Client: A tyrosine stands out on my target, on a strand beside a helix, where a binder can meet both its backbone and its ring. The target is a DUF3168 domain-containing protein from Anaplasma, possibly just one domain of it.

Target sequence: MSIADLYALALERLRSDHNVRNLVSSVYEQAPTVASVPYANLHIRNSEDITTFDRAACKVHMTCYIFSYSIIETIEIIKHAKNVLQRLLQELELTFIGRGYRVVQKGETFQSALSFEVLIDDSPKIRE

Starting minibinder, 64 residues: DPDLFSIEELDELFFNEEVAEKALANPDPDVIAIYPGDFEDPNWEEKLLAFLEEMEEIRKKRRQ

In silico complex, binder last:
């Protein structure tokens, strides 16, 4: 499976989850300048290429950024987004490590990130 | 919103200690507080709630 496949699945799962859908105005790839708070922004970046004799793999960081004016809303969005992404990674049987979360307040806005490190196998299917 | 950090700024603020220290050392009328959390802590929700309530109280007092 590719990084692009993982991103598309994660984005769709966040957008379709009943709890996330009820808490955010949108889950963006690239938030517009005038995005309505609360919202989320999903990113994946390649952090390391890990290749072995029988597998080509890379380590990626999947990060969900969350913007909200409310303490309770921030906590609820973090909770549900984490559960959605963790469940997806488990269902895909991917190797991953949760990296926790960070929150900062600037003025009235709580700005957060939660992240996973994920191993992606992009080898050709030699066994199949 | 002009007061939001960009994704790149948030990434630096959250994962570069030198950037975080500099931001917290230079007083700003807005409160900048960075909370690192761990989902494996069974009390993570309570701890985050307490922290954010405390930071909001500080922010409110500064605006008076």
């Amino acid at each position: 499976m590719s990084i692009a496949d993982l991103y598309a699945l994660a984005l769709e799962r966040l957008r379709s989850d009943h709890n996330v859908r009820n808490l955010v105005s949108s889950v963006y790839e690239q938030a517009p300048t005038v995005a309505s708070v609360p919202y989320a922004n999903l990113h994946i970046r390649n952090s390391e290429d890990i290749t072995t004799f029988d597998r080509a793999a890379c380590k990626v960081h999947m990060t969900c950024y969350i913007f909200s004016y409310s303490i309770i809303e921030t906590i609820e969005i973090i909770k549900h987004a984490k559960n959605v992404l963790q469940r997806l990674l488990q269902e895909l049987e991917l190797t991953f490590i949760g990296r926790g979360y960070r929150v900062v307040q600037k003025g009235e806005t709580f700005q957060s990130a939660l992240s996973f490190e994920v191993l992606i196998d992009d080898s050709p299917k030699i066994r199949e | 919103d002009p007061d939001l950090f960009s994704i790149e700024e948030l990434d630096e603020l959250f994962f570069n200690e030198e950037v975080a220290e500099k931001a917290l050392a230079n007083p700003d009328p807005d409160v900048i507080a960075i909370y690192p959390g761990d989902f494996e802590d069974p009390n993570w929700e309570e701890k985050l709630l307490a922290f954010l309530e405390e930071m909001e109280e500080i922010r409110k007092k500064r605006r008076q």

Consultant: That is the target's Tyr101. The binder pairs a strand with it, lays its first helix across the target's sheet, and rests its third against the neighboring helix. All structures and binding effects here are computed estimates, untested by experiment.

Client: The first candidate is M55F. Met55, in the binder's third helix, only grazes target Gln105. Does this improve binding?

Consultant: No, the prediction is a regression. The phenylalanine packs against Gln105, but binder Arg59 loses its contact with target Gly107. The rigid ring may disturb its neighbors. The start remains the working design.

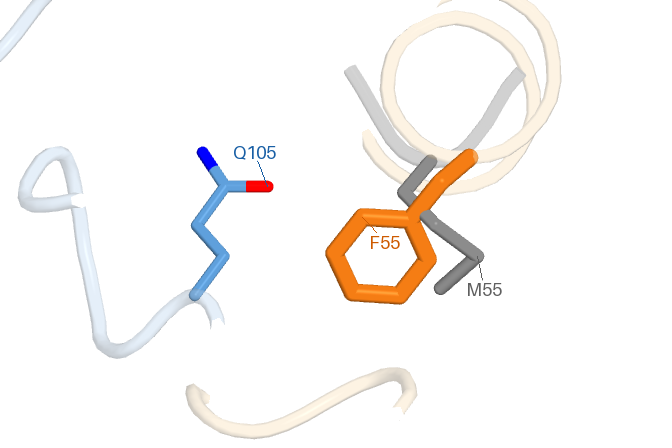
M55F beside target Gln105, with the old side chain gray, the new one orange and target residues blue. Each close-up shows one of several predicted models, with close polar atoms joined by dashes; some don't hold up in repeat predictions, and the text doesn't count them.

Client: Binder Glu40, in a loop, has no lasting target contact. Could E40D cost some grip?

Consultant: No, the predicted grip tightens. Asp40 forms a salt bridge with target Arg99, perhaps because the shorter side chain holds its charge in a better position. This becomes the working design.

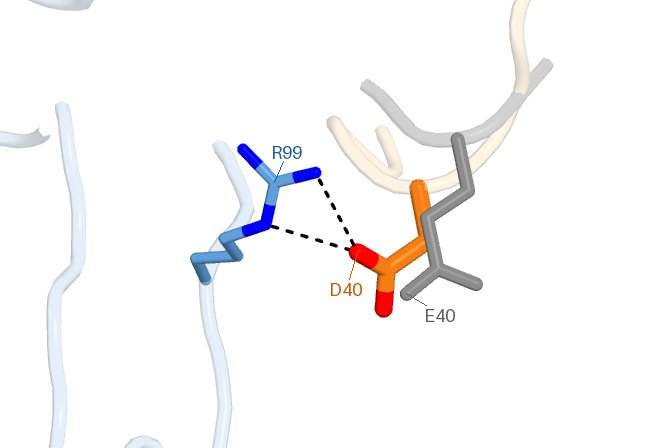
E40D with target Arg99.

Client: Say we engineer in F39P. Binder Phe39, next along that loop, packs against target Ile78, Lys82, Arg99, Gly100, Tyr101 and Leu114, and makes a backbone hydrogen bond to Arg99. Gain, loss or no real change?

Consultant: A large predicted loss. Proline keeps only Lys82, Gly100 and Tyr101. It cannot reach as far and has no backbone NH to donate, which probably hurts in this setting. We keep Phe39 for now.

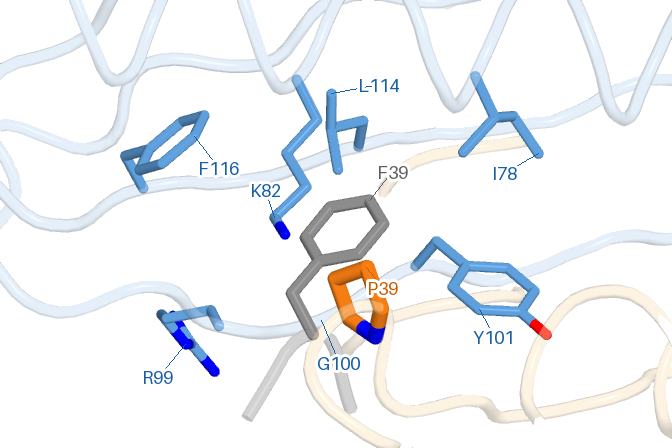
F39P among target Ile78, Lys82, Arg99, Tyr101 and Leu114.

Client: Now F15Y, A33G and F39P together. Binder Phe15, in the first helix, touches target Arg45, His61, Thr63, Ala113 and Ser115. Ala33, on the binder's strand, pairs with target Gln105, and Phe39 sits as before. How does this compare with the working design?

Consultant: It is predicted to bind better. Tyr15 packs against target Arg102 and hydrogen-bonds to Ser115, Gly33 keeps the backbone pairing, and Pro39 makes the same reduced contacts. Since proline alone fares badly, the other changes apparently compensate, though their shares cannot be separated. All three join Asp40 in the working design.

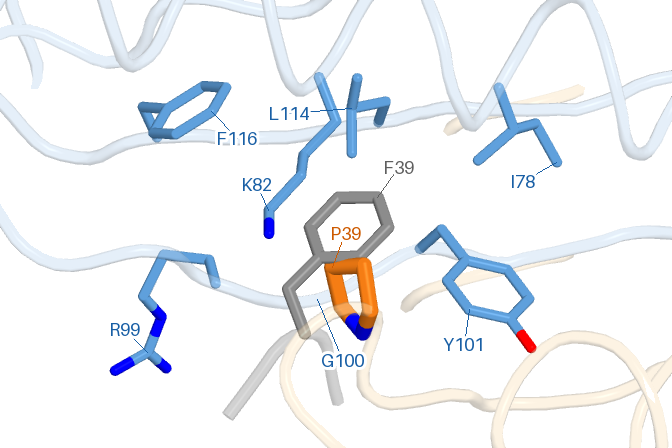
F39P, one of three changes, near target Ile78, Lys82, Tyr101 and Leu114.

Client: Next are I32Y, I34V and P36E, along the binder's strand. Ile32 pairs with and packs against target Gln105, Ile34 touches Val104, and Pro36 touches Arg102. Is this an improvement?

Consultant: No, a modeled regression. Those contacts persist, and Glu36 adds a salt bridge to Arg102, but binder Tyr15 loses its bond to target Ser115. The strand changes may shift the wider fit, with no single one identifiably responsible. We leave them out.

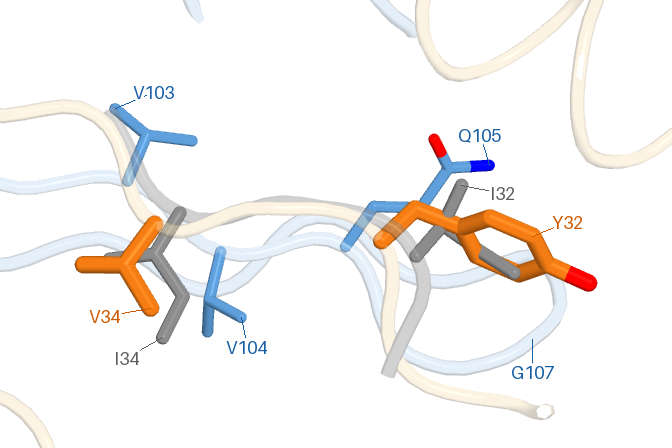
I32Y and I34V along target Val103, Val104 and Gln105.

Client: Binder Leu4, in the opening loop, packs against target Tyr39, Phe67, Thr109 and Gln111. Leu10, in the first helix, touches Phe67 and Gln111, while loop residue Asp38 brushes Tyr101. Could L4E, L10W and D38N loosen the grip?

Consultant: Yes, the predicted grip loosens sharply. No reliable bound arrangement emerges, so I cannot describe new contacts. A charge against aromatic rings or an oversized tryptophan could each be unfavorable. The working design stands.

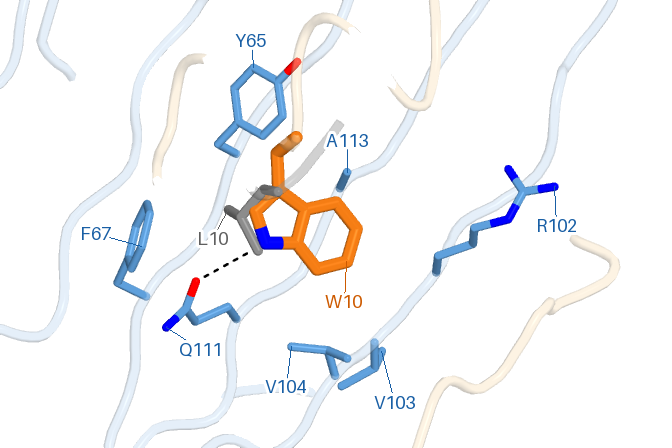
L10W near target Tyr65, Phe67 and Gln111.

Client: Suppose we make L10A, Y35E and L52F. Besides Leu10, that replaces the binder's Tyr35, which packs against target Tyr101 and pairs with Val103, and third-helix Leu52, which touches Ile71, Val103 and Phe110. Gain, loss or neither?

Consultant: A large computed loss. Ala10 trades Phe67 and Gln111 for target Tyr65. Glu35 keeps the backbone bond but leaves Tyr101, and Phe52 adds Gln105 to its contacts. Reduced hydrophobic cover is a plausible cause, but the changes are entangled. None is kept.

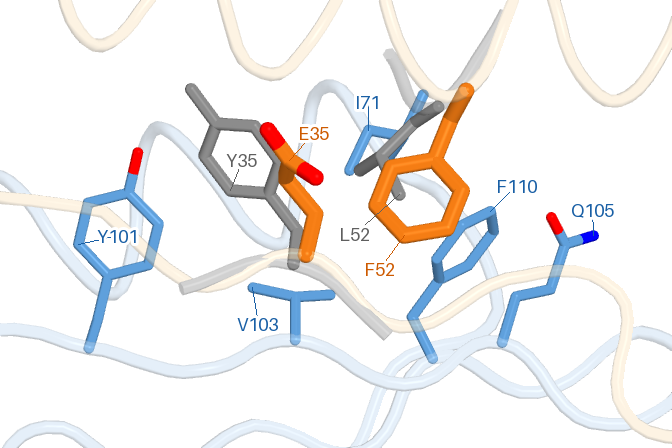
L52F and Y35E with target Ile71, Tyr101, Val103 and Phe110.

Client: Binder Leu49, in the third helix, rests on target Ile75. How does L49I compare?

Consultant: It is predicted to bind far worse. Isoleucine still touches Ile75, but binder Gly33 loses its pairing with target Gln105. Branching next to the backbone suits helices less well and may alter how this one sits. Leu49 stays.

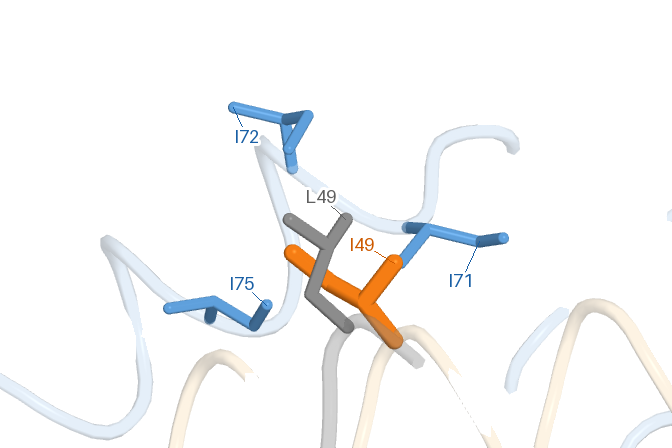
L49I facing target Ile71, Ile72 and Ile75.

Client: Consider D3V, D30H and G37Q. Binder loop residues Asp3 and Asp30 make backbone hydrogen bonds, the first to target Lys106 and Gln111, the second to Gly107. Strand residue Gly37 pairs with Tyr101. Does binding improve?

Consultant: No, the models show a large regression. Gln37 keeps its pairing and packs against Tyr101, but Val3 and His30 merely skim the target, and the Gly33 pairing disappears too. The lost hydrogen bonds probably contribute, though no change is isolated. We discard the set.

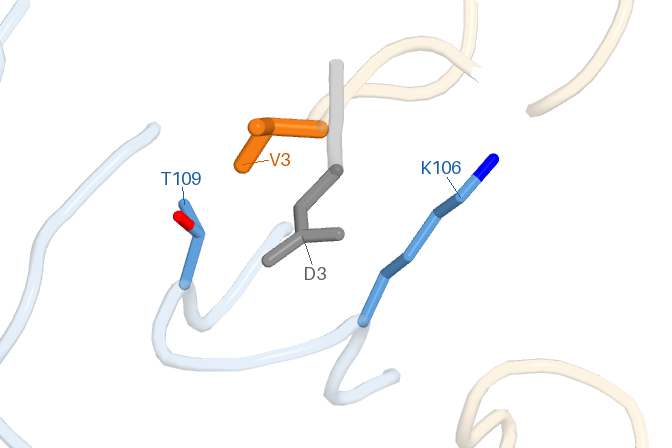
D3V near target Lys106 and Thr109.

Client: Could I34V, Y35V and P36E cost some grip? These binder strand positions currently pack against target Val104, Tyr101 and Arg102, respectively.

Consultant: No, the predicted grip stays about as before. Val34 retains Val104. Val35 keeps its backbone bond and packs against target Val103 instead of Tyr101, while Glu36 forms the Arg102 salt bridge. Gains and losses may cancel, and the working design is unchanged.

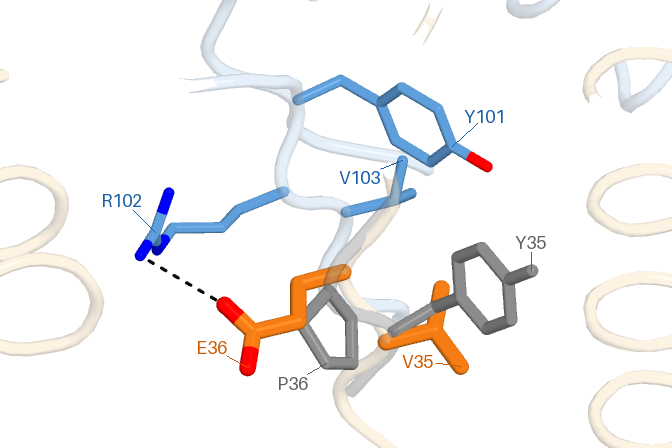
Y35V and P36E opposite target Tyr101, Arg102 and Val103.

Client: Say we make I32Y alone, where the binder's isoleucine lies against target Gln105. Gain, loss or no real change?

Consultant: A large predicted loss. Tyrosine keeps both the packing and the backbone bond, but binder Arg59 loses its salt bridge to target Glu108. The ring may be too bulky here, which would also fit the earlier combination containing it. Ile32 stays.

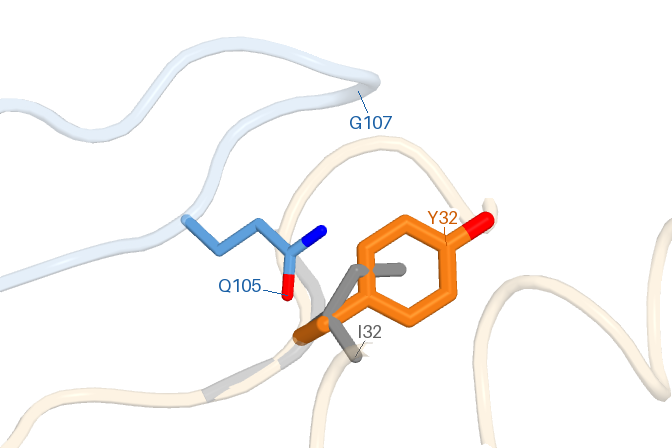
I32Y beside target Gln105 and Gly107.

Client: And I34V alone, where the binder's isoleucine touches target Val104? How does that compare?

Consultant: Its computed binding is far worse. Valine still touches Val104, while binder Asp3 and Tyr15 lose hydrogen bonds to target Lys106 and Ser115. Those bonds also vanish in the roughly neutral combination with Y35V and P36E, so the contacts do not explain the drop. We retain Ile34.

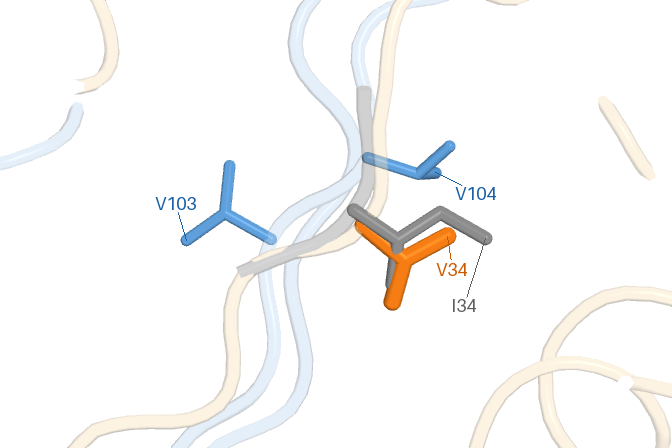
I34V against target Val103 and Val104.

Client: Binder Phe14, in the first helix, spans target Arg102, Val103, Val104, Ser112 and Ala113. Is F14V an improvement?

Consultant: No, a large predicted regression. Valine reaches only Arg102 and Ala113. It probably leaves a gap over the sheet that the broad ring fills. Phe14 stays.

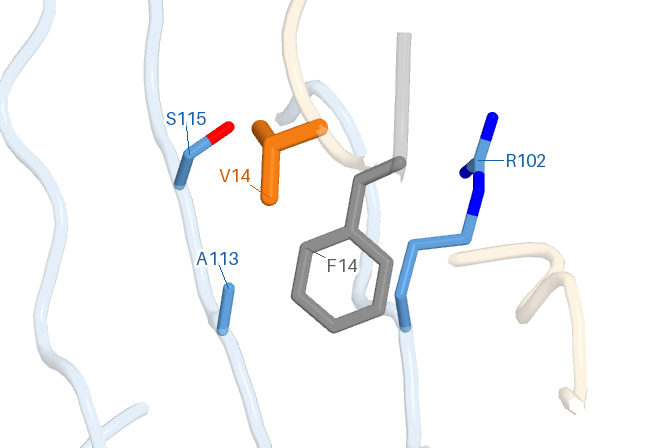
F14V near target Arg102, Ala113 and Ser115, with the old binder laid onto the new pose.

Client: Val31, in the loop before the binder's strand, lightly brushes target Val104, Gln105 and Lys106. Could V31T weaken the grip?

Consultant: Yes, the modeled grip loosens greatly. Threonine makes the same faint contacts, but binder Ile32 stops packing against Gln105 and Gly33 loses its pairing there. A polar hydroxyl may unsettle the start of the strand. We keep Val31.

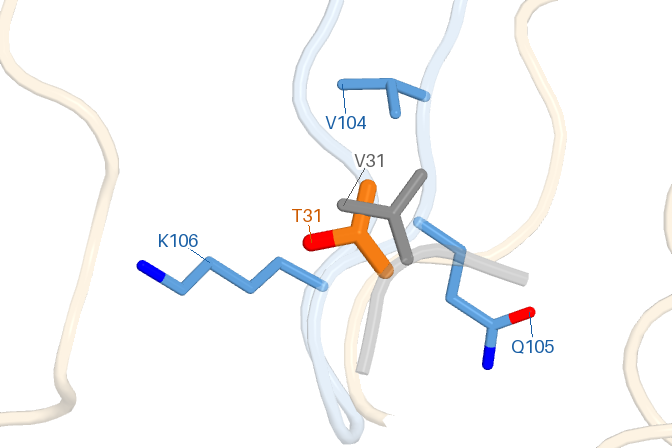
V31T near target Val104, Gln105 and Lys106.

Client: Suppose we make only P36E, where the binder's proline packs against target Arg102. Gain, loss or neither?

Consultant: No real change is predicted. Glutamate keeps the packing and adds the salt bridge, whose benefit may be offset by the cost of drawing both charges away from water. Pro36 remains.

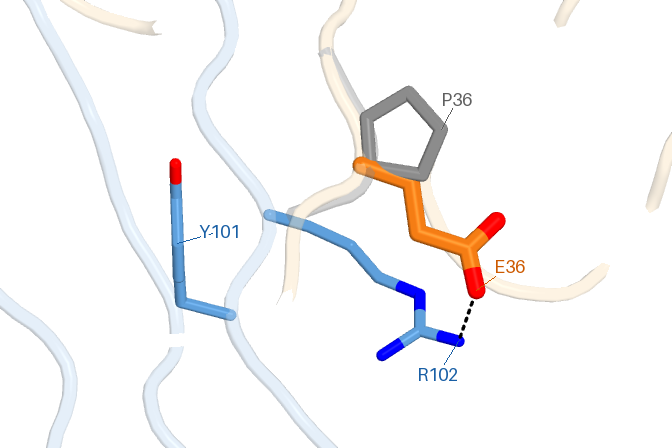
P36E beside target Tyr101 and Arg102.

Client: Back at binder Met55, which grazes target Gln105, how does M55K compare?

Consultant: It is predicted to bind far worse. Lysine makes no lasting target contact, and binder Leu52 and Arg59 lose their packing against target Val103 and Gly107. Given the phenylalanine result too, a flexible, uncharged side chain may help seat this helix. Met55 stays.

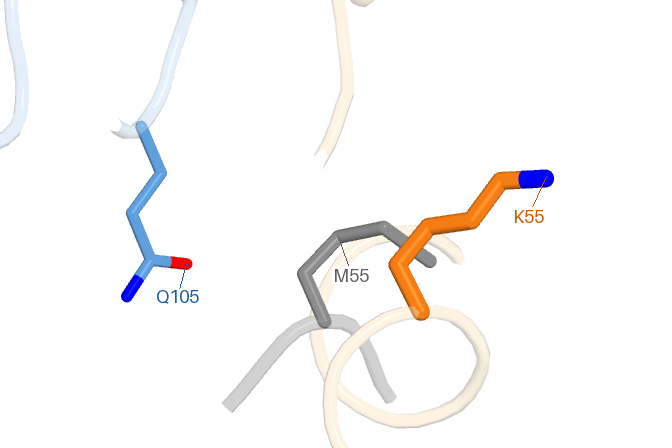
M55K near target Gln105.

Client: Which design comes out best overall?

Consultant: The one carrying F15Y, A33G, F39P and E40D. It is predicted to bind far better than the start, with a confidently modeled interface in which Asp40 now pairs with target Lys82.

Its sequence: DPDLFSIEELDELFYNEEVAEKALANPDPDVIGIYPGDPDDPNWEEKLLAFLEEMEEIRKKRRQ

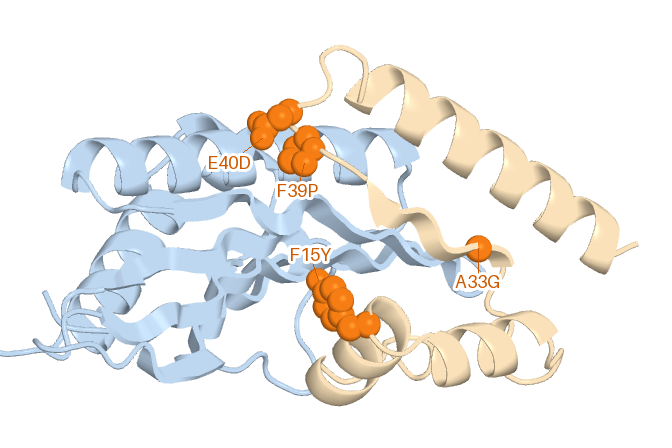
The final complex, with the target pale blue, the binder pale orange and side chains that differ from the start as orange spheres.

Client: So what does this target want from a binder?

Consultant: The predictions favor a strand pairing with the backbone of target Tyr101, Val103 and Gln105, flanked by hydrophobic packing. On the binder's first helix, they favor a broad ring at 14, with leucines at 4 and 10 covering target Phe67. On the other side, binder Trp44, Leu48, Leu49 and Leu52 cover the patch around target Ile75 and Tyr101. At the rim, a short acid at binder position 40 is favored, while an acid at 36 brings no clear benefit.

They argue against shrinking Phe14, a bulky ring at 32, and phenylalanine or lysine at 55. Even the mild swaps V31T, I34V and L49I are costly alone. Context matters, since Pro39 fares well only alongside Tyr15 and Gly33, and an added contact need not improve predicted binding.